# Reading a nanobody interface, edit by edit

The target is the thioesterase domain-containing protein from Hydrocarboniphaga effusa, and the binder is a nanobody. Residues are numbered sequentially along each chain shown.

Target: MQPHPIGTTLSVEALDAIIATSPFNVWLGQQVQSIGDDGIVVRVRWREEFVGAAATGHAHGGIFAALVNSCGCYAVAAKLGRTVPTVDLRCDFHRPGKPGDLLVAAHVVKLGRTLANVDVMIRDERGQHLASGRAVYLTQP

Starting binder: DVQLQESGGGLVQAGGSLRLSCAASGSINSIYQIGWWRQAPGKEREFVARIDKFGGIRLADSVKGRFTISIDSAENTLALQMNRLKPEDTAVYYCFAARGGLYWGQGTQVTVSS

Here is the predicted structure of the unmutated complex.
């Protein structure tokens, strides 16, 4: 059995270690900024591979959807000490993502025995609301 | 799977130094995060230090300026140099690695006497 410091809310360092187990999420460049009672804030450093439209330099919408999924999952993991599979997600795009770091806030709306519901908001460094989403995760082991 | 084996623990007087080593199976360069956590009797395991695949280092505030973490790629080992040790550093020190999962060593005891 692998020892792991698990409680009702993981430390930033414990969640950072869980993120480090996933090659895709390491590639996304997620840096946990804070963990609260029912949510997390993650900073995402901009990278050129995020560009979807070369003419504008704007981020591909798929990056926002990936962050809704990933950060939503890690908000649940911060409470459970393990990651959970995604059942579905929705992502609404409000403004173009221009080069610059992203701030992703994921809030656990409900954590049940079978399902968890998470709301996710993505902002730029200026506080502009770029995308919002909701994700559902399977919490049954 | 990553197998980890710590060494270098022991008894040391306050103010002294100790160097922990952790041998990893497979290439240490393939590990996304490798580091150290510790657990004192009656306390929860707490973070000490880690180094990521890109060379980024993070140290717990309680050990900054006293502990140094490093990787020896030629020996395929992780090291923790612990200086100016205090009795509150007494704990079992665990090497950990993140690659597809979380992996832990068996732990090595560090005891700092006053």
């Amino acid at each position: 059995m692998q020892p792991h410091p698990i409680g009702t809310t993981l430390s930033v360092e414990a969640l950072d270690a869980i993120i480090a187990t996933s090659p895709f999420n390491v590639w996304l460049g997620q840096q946990v900024q804070s963990i609260g009672d029912d949510g997390i804030v993650v900073r995402v450093r901009w990278r050129e591979e995020f560009v979807g439209a070369a003419a504008t330099g704007h981020a591909h919408g798929g990056i926002f959807a990936a962050l809704v999924n990933s950060c939503g999952c890690y908000a649940v993991a911060a409470k459970l000490g393990r990651t959970v599979p995604t059942v579905d997600l929705r992502c609404d795009f409000h403004r173009p993502g221009k080069p610059g770091d992203l701030l992703v806030a994921a809030h656990v709306v409900k954590l049940g025995r079978t399902l968890a519901n998470v709301d996710v908001m993505i902002r730029d460094e200026r506080g502009q609301h770029l995308a919002s989403g909701r994700a559902v995760y399977l919490t049954q082991p | 799977d990553v197998q980890l084996q710590e060494s270098g623990g022991g008894l040391v007087q306050a103010g002294g130094s100790l160097r922990l080593s952790c041998a990893a199976s497979g290439s240490i360069n393939s590990i996304y995060q490798i580091g150290w956590w510790r657990q004192a009797p009656g306390k929860e395991r707490e973070f000490v230090a880690r180094i990521d695949k890109f060379g980024g280092i993070r140290l717990a505030d309680s050990v900054k300026g006293r502990f140094t973490i490093s990787i020896d790629s030629a020996e395929n080992t992780l090291a923790l140099q612990m200086n100016r040790l205090k009795p509150e550093d007494t704990a079992v020190y665990y090497c950990f690695a993140a690659r597809g999962g979380l992996y832990w060593g068996q732990g090595t005891q560090v005891t700092v006497s006053s």

Every structure here is a model, and every effect on binding comes from a computed judgement of the interface, not from a measurement.

## The second binding loop

We begin in CDR2 with a double edit, Phe54Gln/Arg58Tyr. In the starting design, the binder's Phe54 packs against the target's Val26. Its Arg58 packs on Glu13, on a target helix, and forms a salt bridge with it. The pair is computed to be strongly unfavorable, so the starting design remains the running best. The model finds no reliable placement for the new side chains. Both edits remove something suited to its partner, a greasy ring in one case and a positive charge in the other, but we can't yet divide the blame.

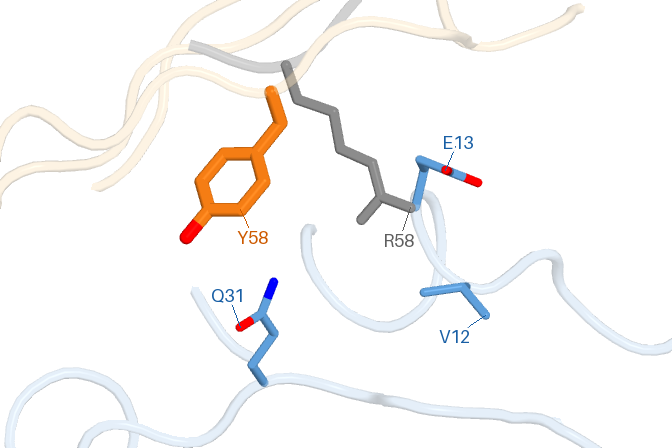
Arg58Tyr near the target's Val12, Glu13 and Gln31, with the old side chain in gray, the new one in orange and the target's residues in blue. Throughout, dashed lines are the polar contacts of just the one model drawn; the discussion ignores those that don't recur across predictions.

The next candidate changes position 54 alone: Phe54Tyr. The old ring rests on Val26. By the model, binding is about as likely as before, and the edit is not carried forward. Tyr54 still packs on Val26, presumably because it keeps the aromatic ring.

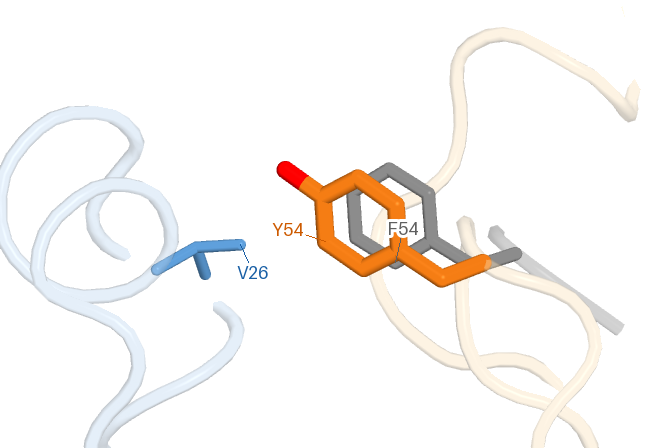
Phe54Tyr beside the target's Val26.

Now position 58 alone: Arg58Phe. Remember what arginine has here, which is packing plus a salt bridge, both with Glu13. The result is a large predicted loss, and Arg58 stays. The new residue has no trustworthy placement. The likely reason is charge: phenylalanine can't pair with an acidic residue.

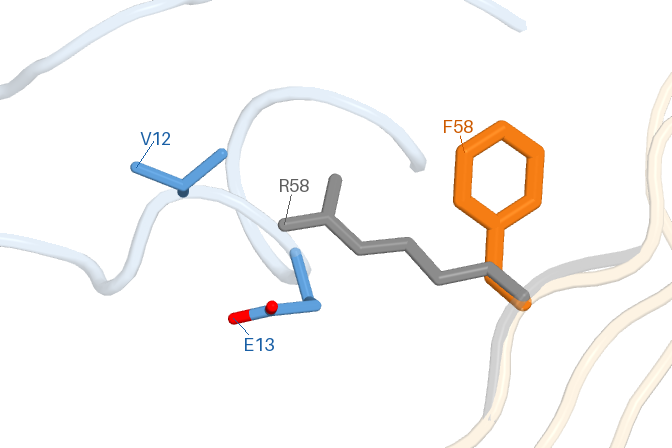
Arg58Phe near the target's Val12 and Glu13, with the variant laid onto the earlier design's pose.

## The third binding loop

We move to CDR3 and the edit Tyr103Phe, which removes one hydroxyl group. Tyr103 has no steady contact with the target. The modelled interaction is essentially unchanged, and the running best stands. Phe103 makes no steady contact either, so the hydroxyl is probably not contributing much here.

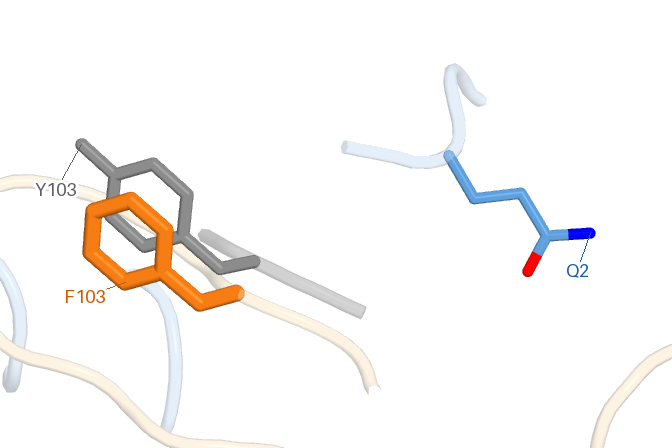
Tyr103Phe near the target's Gln2.

Two neighbors change together next: Gly101Ser/Leu102Val. Gly101 only grazes the target's Thr21, while Leu102 packs on Ala17 and Thr21. This candidate is far less likely to bind, by the model, and is dropped. Neither new residue can be placed with confidence. Valine is smaller than leucine and may fill the space against Ala17 and Thr21 less well, though the serine could also play a part.

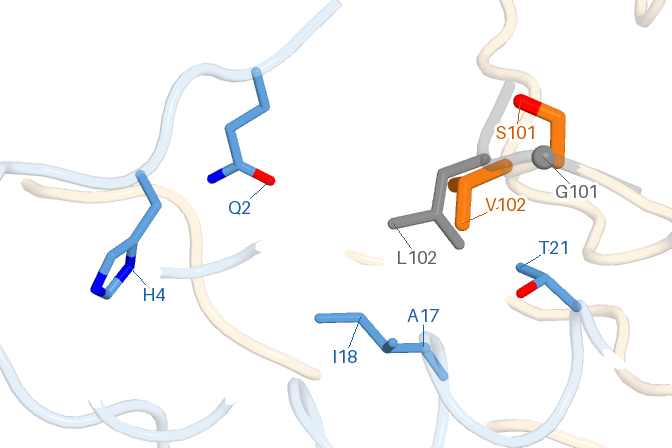
Gly101Ser/Leu102Val near the target's Gln2, His4, Ala17, Ile18 and Thr21.

One residue earlier sits Gly100, which has no side chain to offer. Its backbone hydrogen-bonds with the backbone of Thr21. The edit is Gly100Leu. Here the modelled interaction gets stronger, and Leu100 joins the running best. The backbone bond survives, and the new side chain packs on the target's Pro23. Greasy contact added to an intact hydrogen bond is a plausible source of the gain.

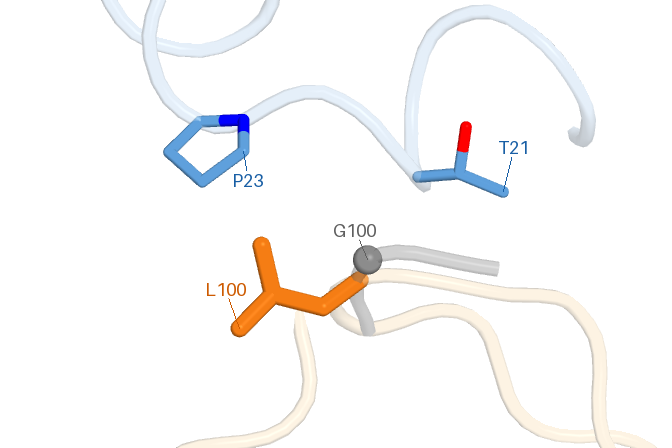
Gly100Leu near the target's Thr21 and Pro23.

## The first and third loops, side by side

In CDR1, Gln33 of the running best packs on Ala17 and Ala20, two small residues on a target helix. The candidate is Gln33Asp. It is computed to be highly unfavorable, and glutamine stays. No dependable placement emerges for Asp33. The target's Asp16 lies close by, so a second negative charge is probably unwelcome.

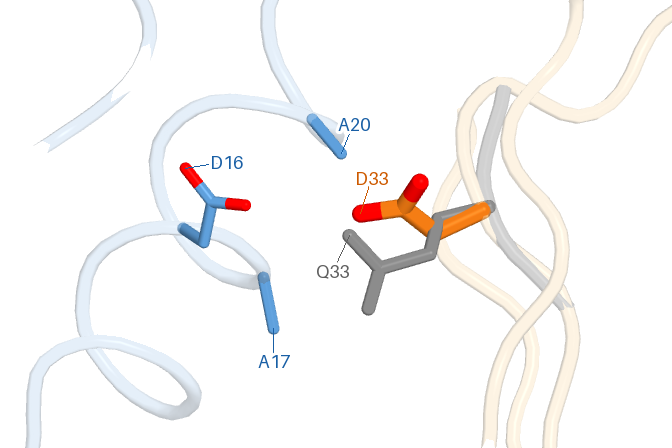
Gln33Asp near the target's Asp16, Ala17 and Ala20, with the variant laid onto the earlier design's pose.

Back to position 100, where leucine now packs on Pro23 and keeps its backbone bond with Thr21. The edit Leu100Ile swaps one greasy side chain for another of the same size. Even so, there is a large predicted loss, and Leu100 is retained. Ile100 keeps both contacts, but the neighboring Ala98 no longer packs on Thr21. Isoleucine's different branching may unsettle the loop; its own contacts don't show why the drop is so large.

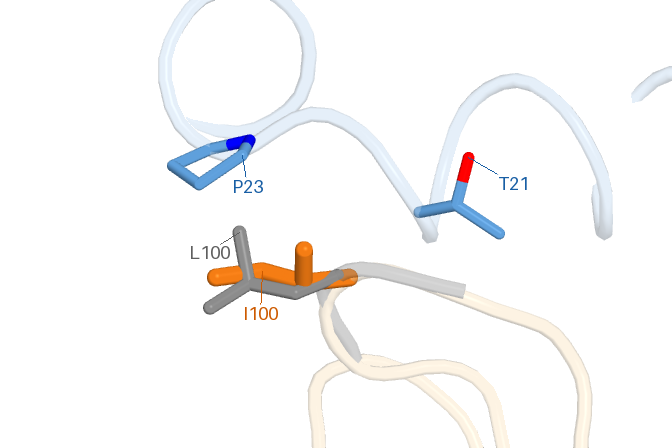
Leu100Ile near the target's Thr21 and Pro23.

Position 33 returns with a much larger side chain, Gln33Tyr. The glutamine it replaces is still packed on Ala17 and Ala20. The modelled interaction becomes far weaker, and the edit is rejected. Tyr33 has no confident position, and an aromatic ring may simply be too bulky for this spot.

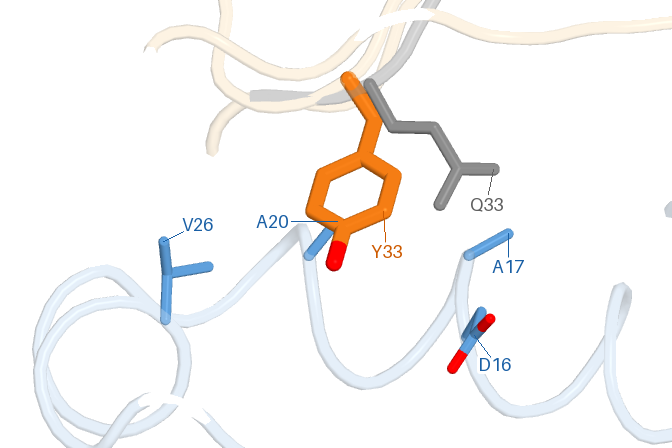
Gln33Tyr near the target's Asp16, Ala17, Ala20 and Val26.

In CDR3, Phe96 makes only slight contact with Ala17. The edit is Phe96Leu. It is computed to be favorable, so Leu96 enters the running best. The contact with Ala17 is as slight as before, and nothing else in the listed contacts accounts for the gain.

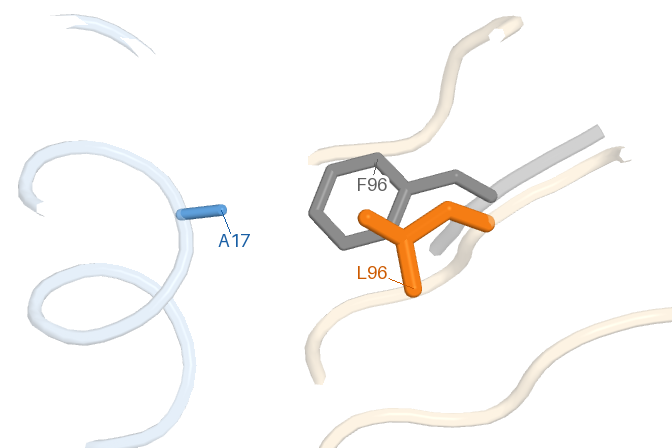
Phe96Leu beside the target's Ala17.

Now one edit in each loop: Tyr32Leu/Ala98Asp. Tyr32 packs on Ala20, Pro23 and Val26, and Ala98 packs on Ala20 and Thr21. By the model, this candidate is far less likely to bind, and the running best holds. Neither replacement can be placed reliably. The pair gives up an aromatic ring and puts a charge where a small, greasy residue sat; either change could hurt.

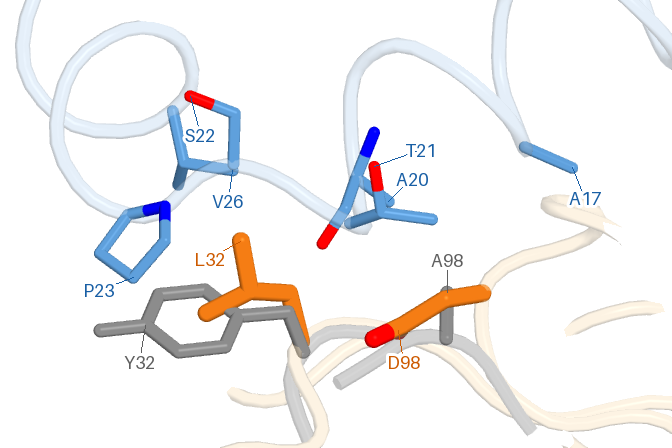
Tyr32Leu/Ala98Asp near the target's Ala17, Ala20, Thr21, Ser22, Pro23 and Val26, with the variant laid onto the earlier design's pose.

A gentler change at position 32 comes with a polar one at 100: Tyr32Phe/Leu100Gln. The starting contacts are Tyr32's packing on Ala20, Pro23 and Val26, and Leu100's on Pro23, beside its backbone bond with Thr21. We get a predicted loss, clear but not drastic, and neither edit is kept. Phe32 holds all three of the tyrosine's contacts. Gln100 keeps the backbone bond but loses Pro23, perhaps because its side chain is polar. That makes it the likelier culprit, though the two edits were never separated.

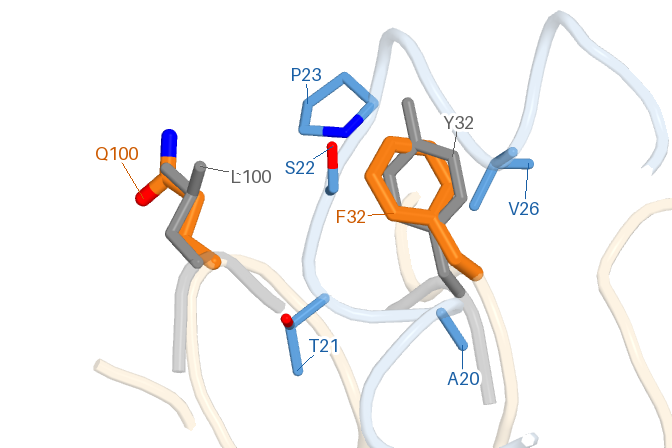
Tyr32Phe/Leu100Gln near the target's Ala20, Thr21, Ser22, Pro23 and Val26.

Gly101 still just grazes Thr21. The edit Gly101Gln gives it a long polar side chain. The prediction hardly moves, and glycine stays for now. Gln101 also does no more than graze Thr21, which fits the flat result.

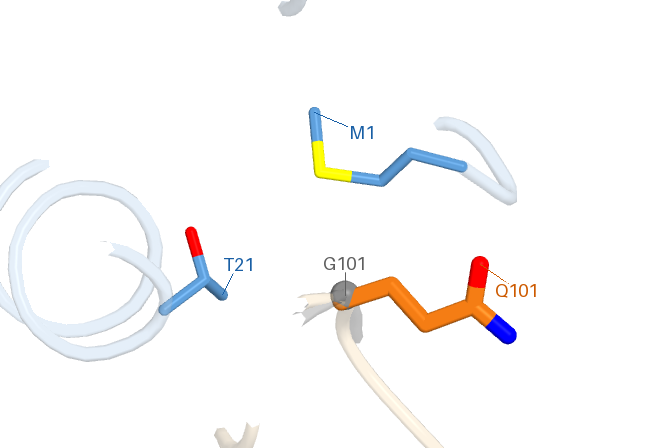
Gly101Gln near the target's Met1 and Thr21.

The same edit comes back with a partner in CDR1: Ile31Phe/Gly101Gln. Ile31 has no steady contact with the target, and Gly101 has only its light touch on Thr21. This time the pair is computed to be favorable, and both edits are carried forward. Yet Phe31 gains no steady contact, and Gln101 touches Thr21 as lightly as before. Since Gly101Gln alone changed little, the gain seems to need Phe31, by itself or in combination. The contacts don't say how.

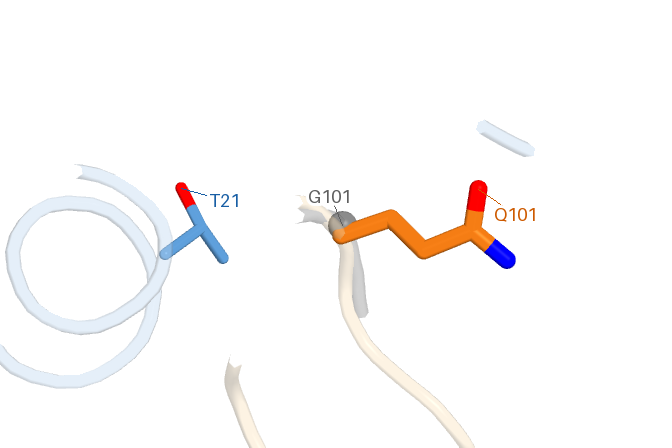
Gly101Gln beside the target's Thr21.

With those edits in place, position 96 is reversed: Leu96Phe. Leu96 lightly touches Ala17. The modelled interaction gets weaker, and Leu96 stays. Phe96 touches Ala17 just as lightly, but its surroundings shift. Gln33 stops packing on Ala17, and its side chain hydrogen-bonds to the backbone of Asp16 instead. Arg50, in CDR2, loses its salt bridge with Asp16. The bulkier ring may be disturbing its neighbors.

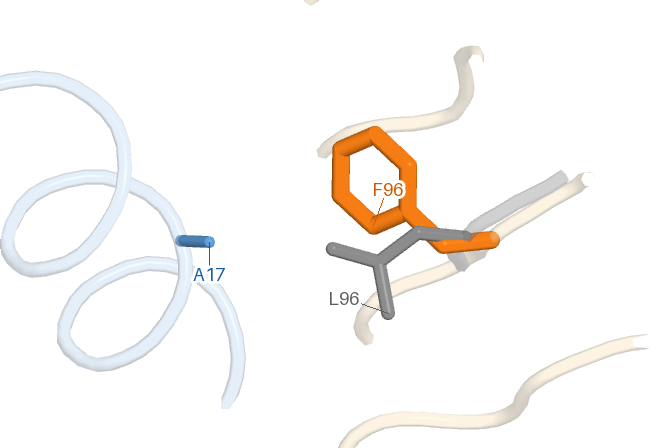
Leu96Phe beside the target's Ala17.

At position 33 we now try something shorter, Gln33Thr. Glutamine is packing on Ala17 and Ala20. The outcome is a severe predicted loss, and Gln33 remains. Thr33 has no confident placement; it is still polar, but probably too short to fill the same space.

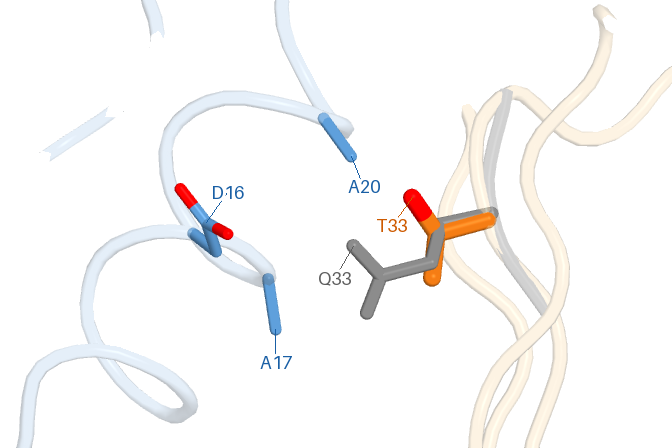
Gln33Thr near the target's Asp16, Ala17 and Ala20, with the variant laid onto the earlier design's pose.

Finally, Arg99Gly. Arg99 does little more than brush Ala20 and Thr21. Still, the edit is computed to be very unfavorable, and arginine stays. Gly99 brushes only Thr21, and the damage spreads: Ala98 stops packing on Thr21, while Leu100 loses both its backbone bond with Thr21 and its packing on Pro23. Glycine is flexible, so the loop may no longer be held in shape.

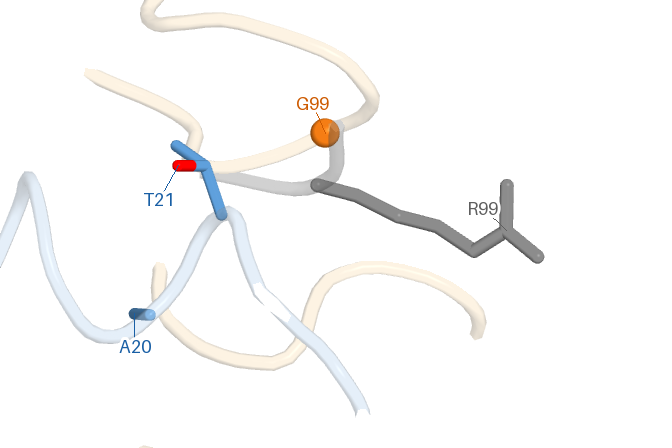
Arg99Gly near the target's Ala20 and Thr21.

## The whole complex

The overall best is therefore the running best with Ile31Phe, Phe96Leu, Gly100Leu and Gly101Gln. Its predicted gain over the starting design is large, and the model places its interface with confidence.

Final binder: DVQLQESGGGLVQAGGSLRLSCAASGSINSFYQIGWWRQAPGKEREFVARIDKFGGIRLADSVKGRFTISIDSAENTLALQMNRLKPEDTAVYYCLAARLQLYWGQGTQVTVSS

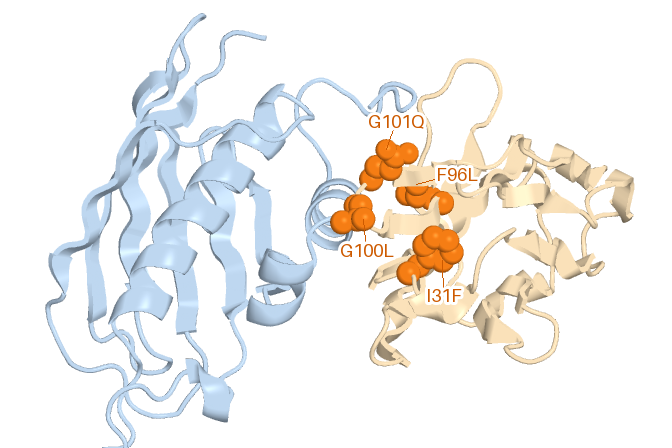
The whole final complex, with the target in pale blue, the binder in pale orange and the side chains that differ from the start as orange spheres.

## What this target wants from a binder

The predictions favor a mostly greasy surface against the target's helix residues Ala17, Ala20, Thr21, Pro23 and Val26, with positive charge placed to meet its acids.

At position 58, keep arginine for Glu13; phenylalanine alone fails badly, and tyrosine fails in a pair. Arg50 pairs with Asp16 in the final model, but was never varied. At 54, either phenylalanine or tyrosine serves Val26, while glutamine was tried only alongside a harmful partner.

Position 33 is strict: glutamine is favored, and acidic, bulky aromatic and shorter polar replacements all fare much worse. Position 32 suits an aromatic ring. Phenylalanine keeps tyrosine's contacts, but its own effect is unresolved, as is that of leucine.

In CDR3, leucine is favored at 100 over glycine and isoleucine, and probably over glutamine. Leucine also beats phenylalanine at 96, in both directions. Keep Arg99, even though it touches little. Small Ala98 and greasy Leu102 look worth keeping, though their replacements were tested only in pairs. Phe31 probably helps, for reasons the contacts leave open.

Above all, avoid adding negative charge near Asp16, and avoid judging a residue by its own contacts alone: some of the largest predicted losses come with changes in its neighbors.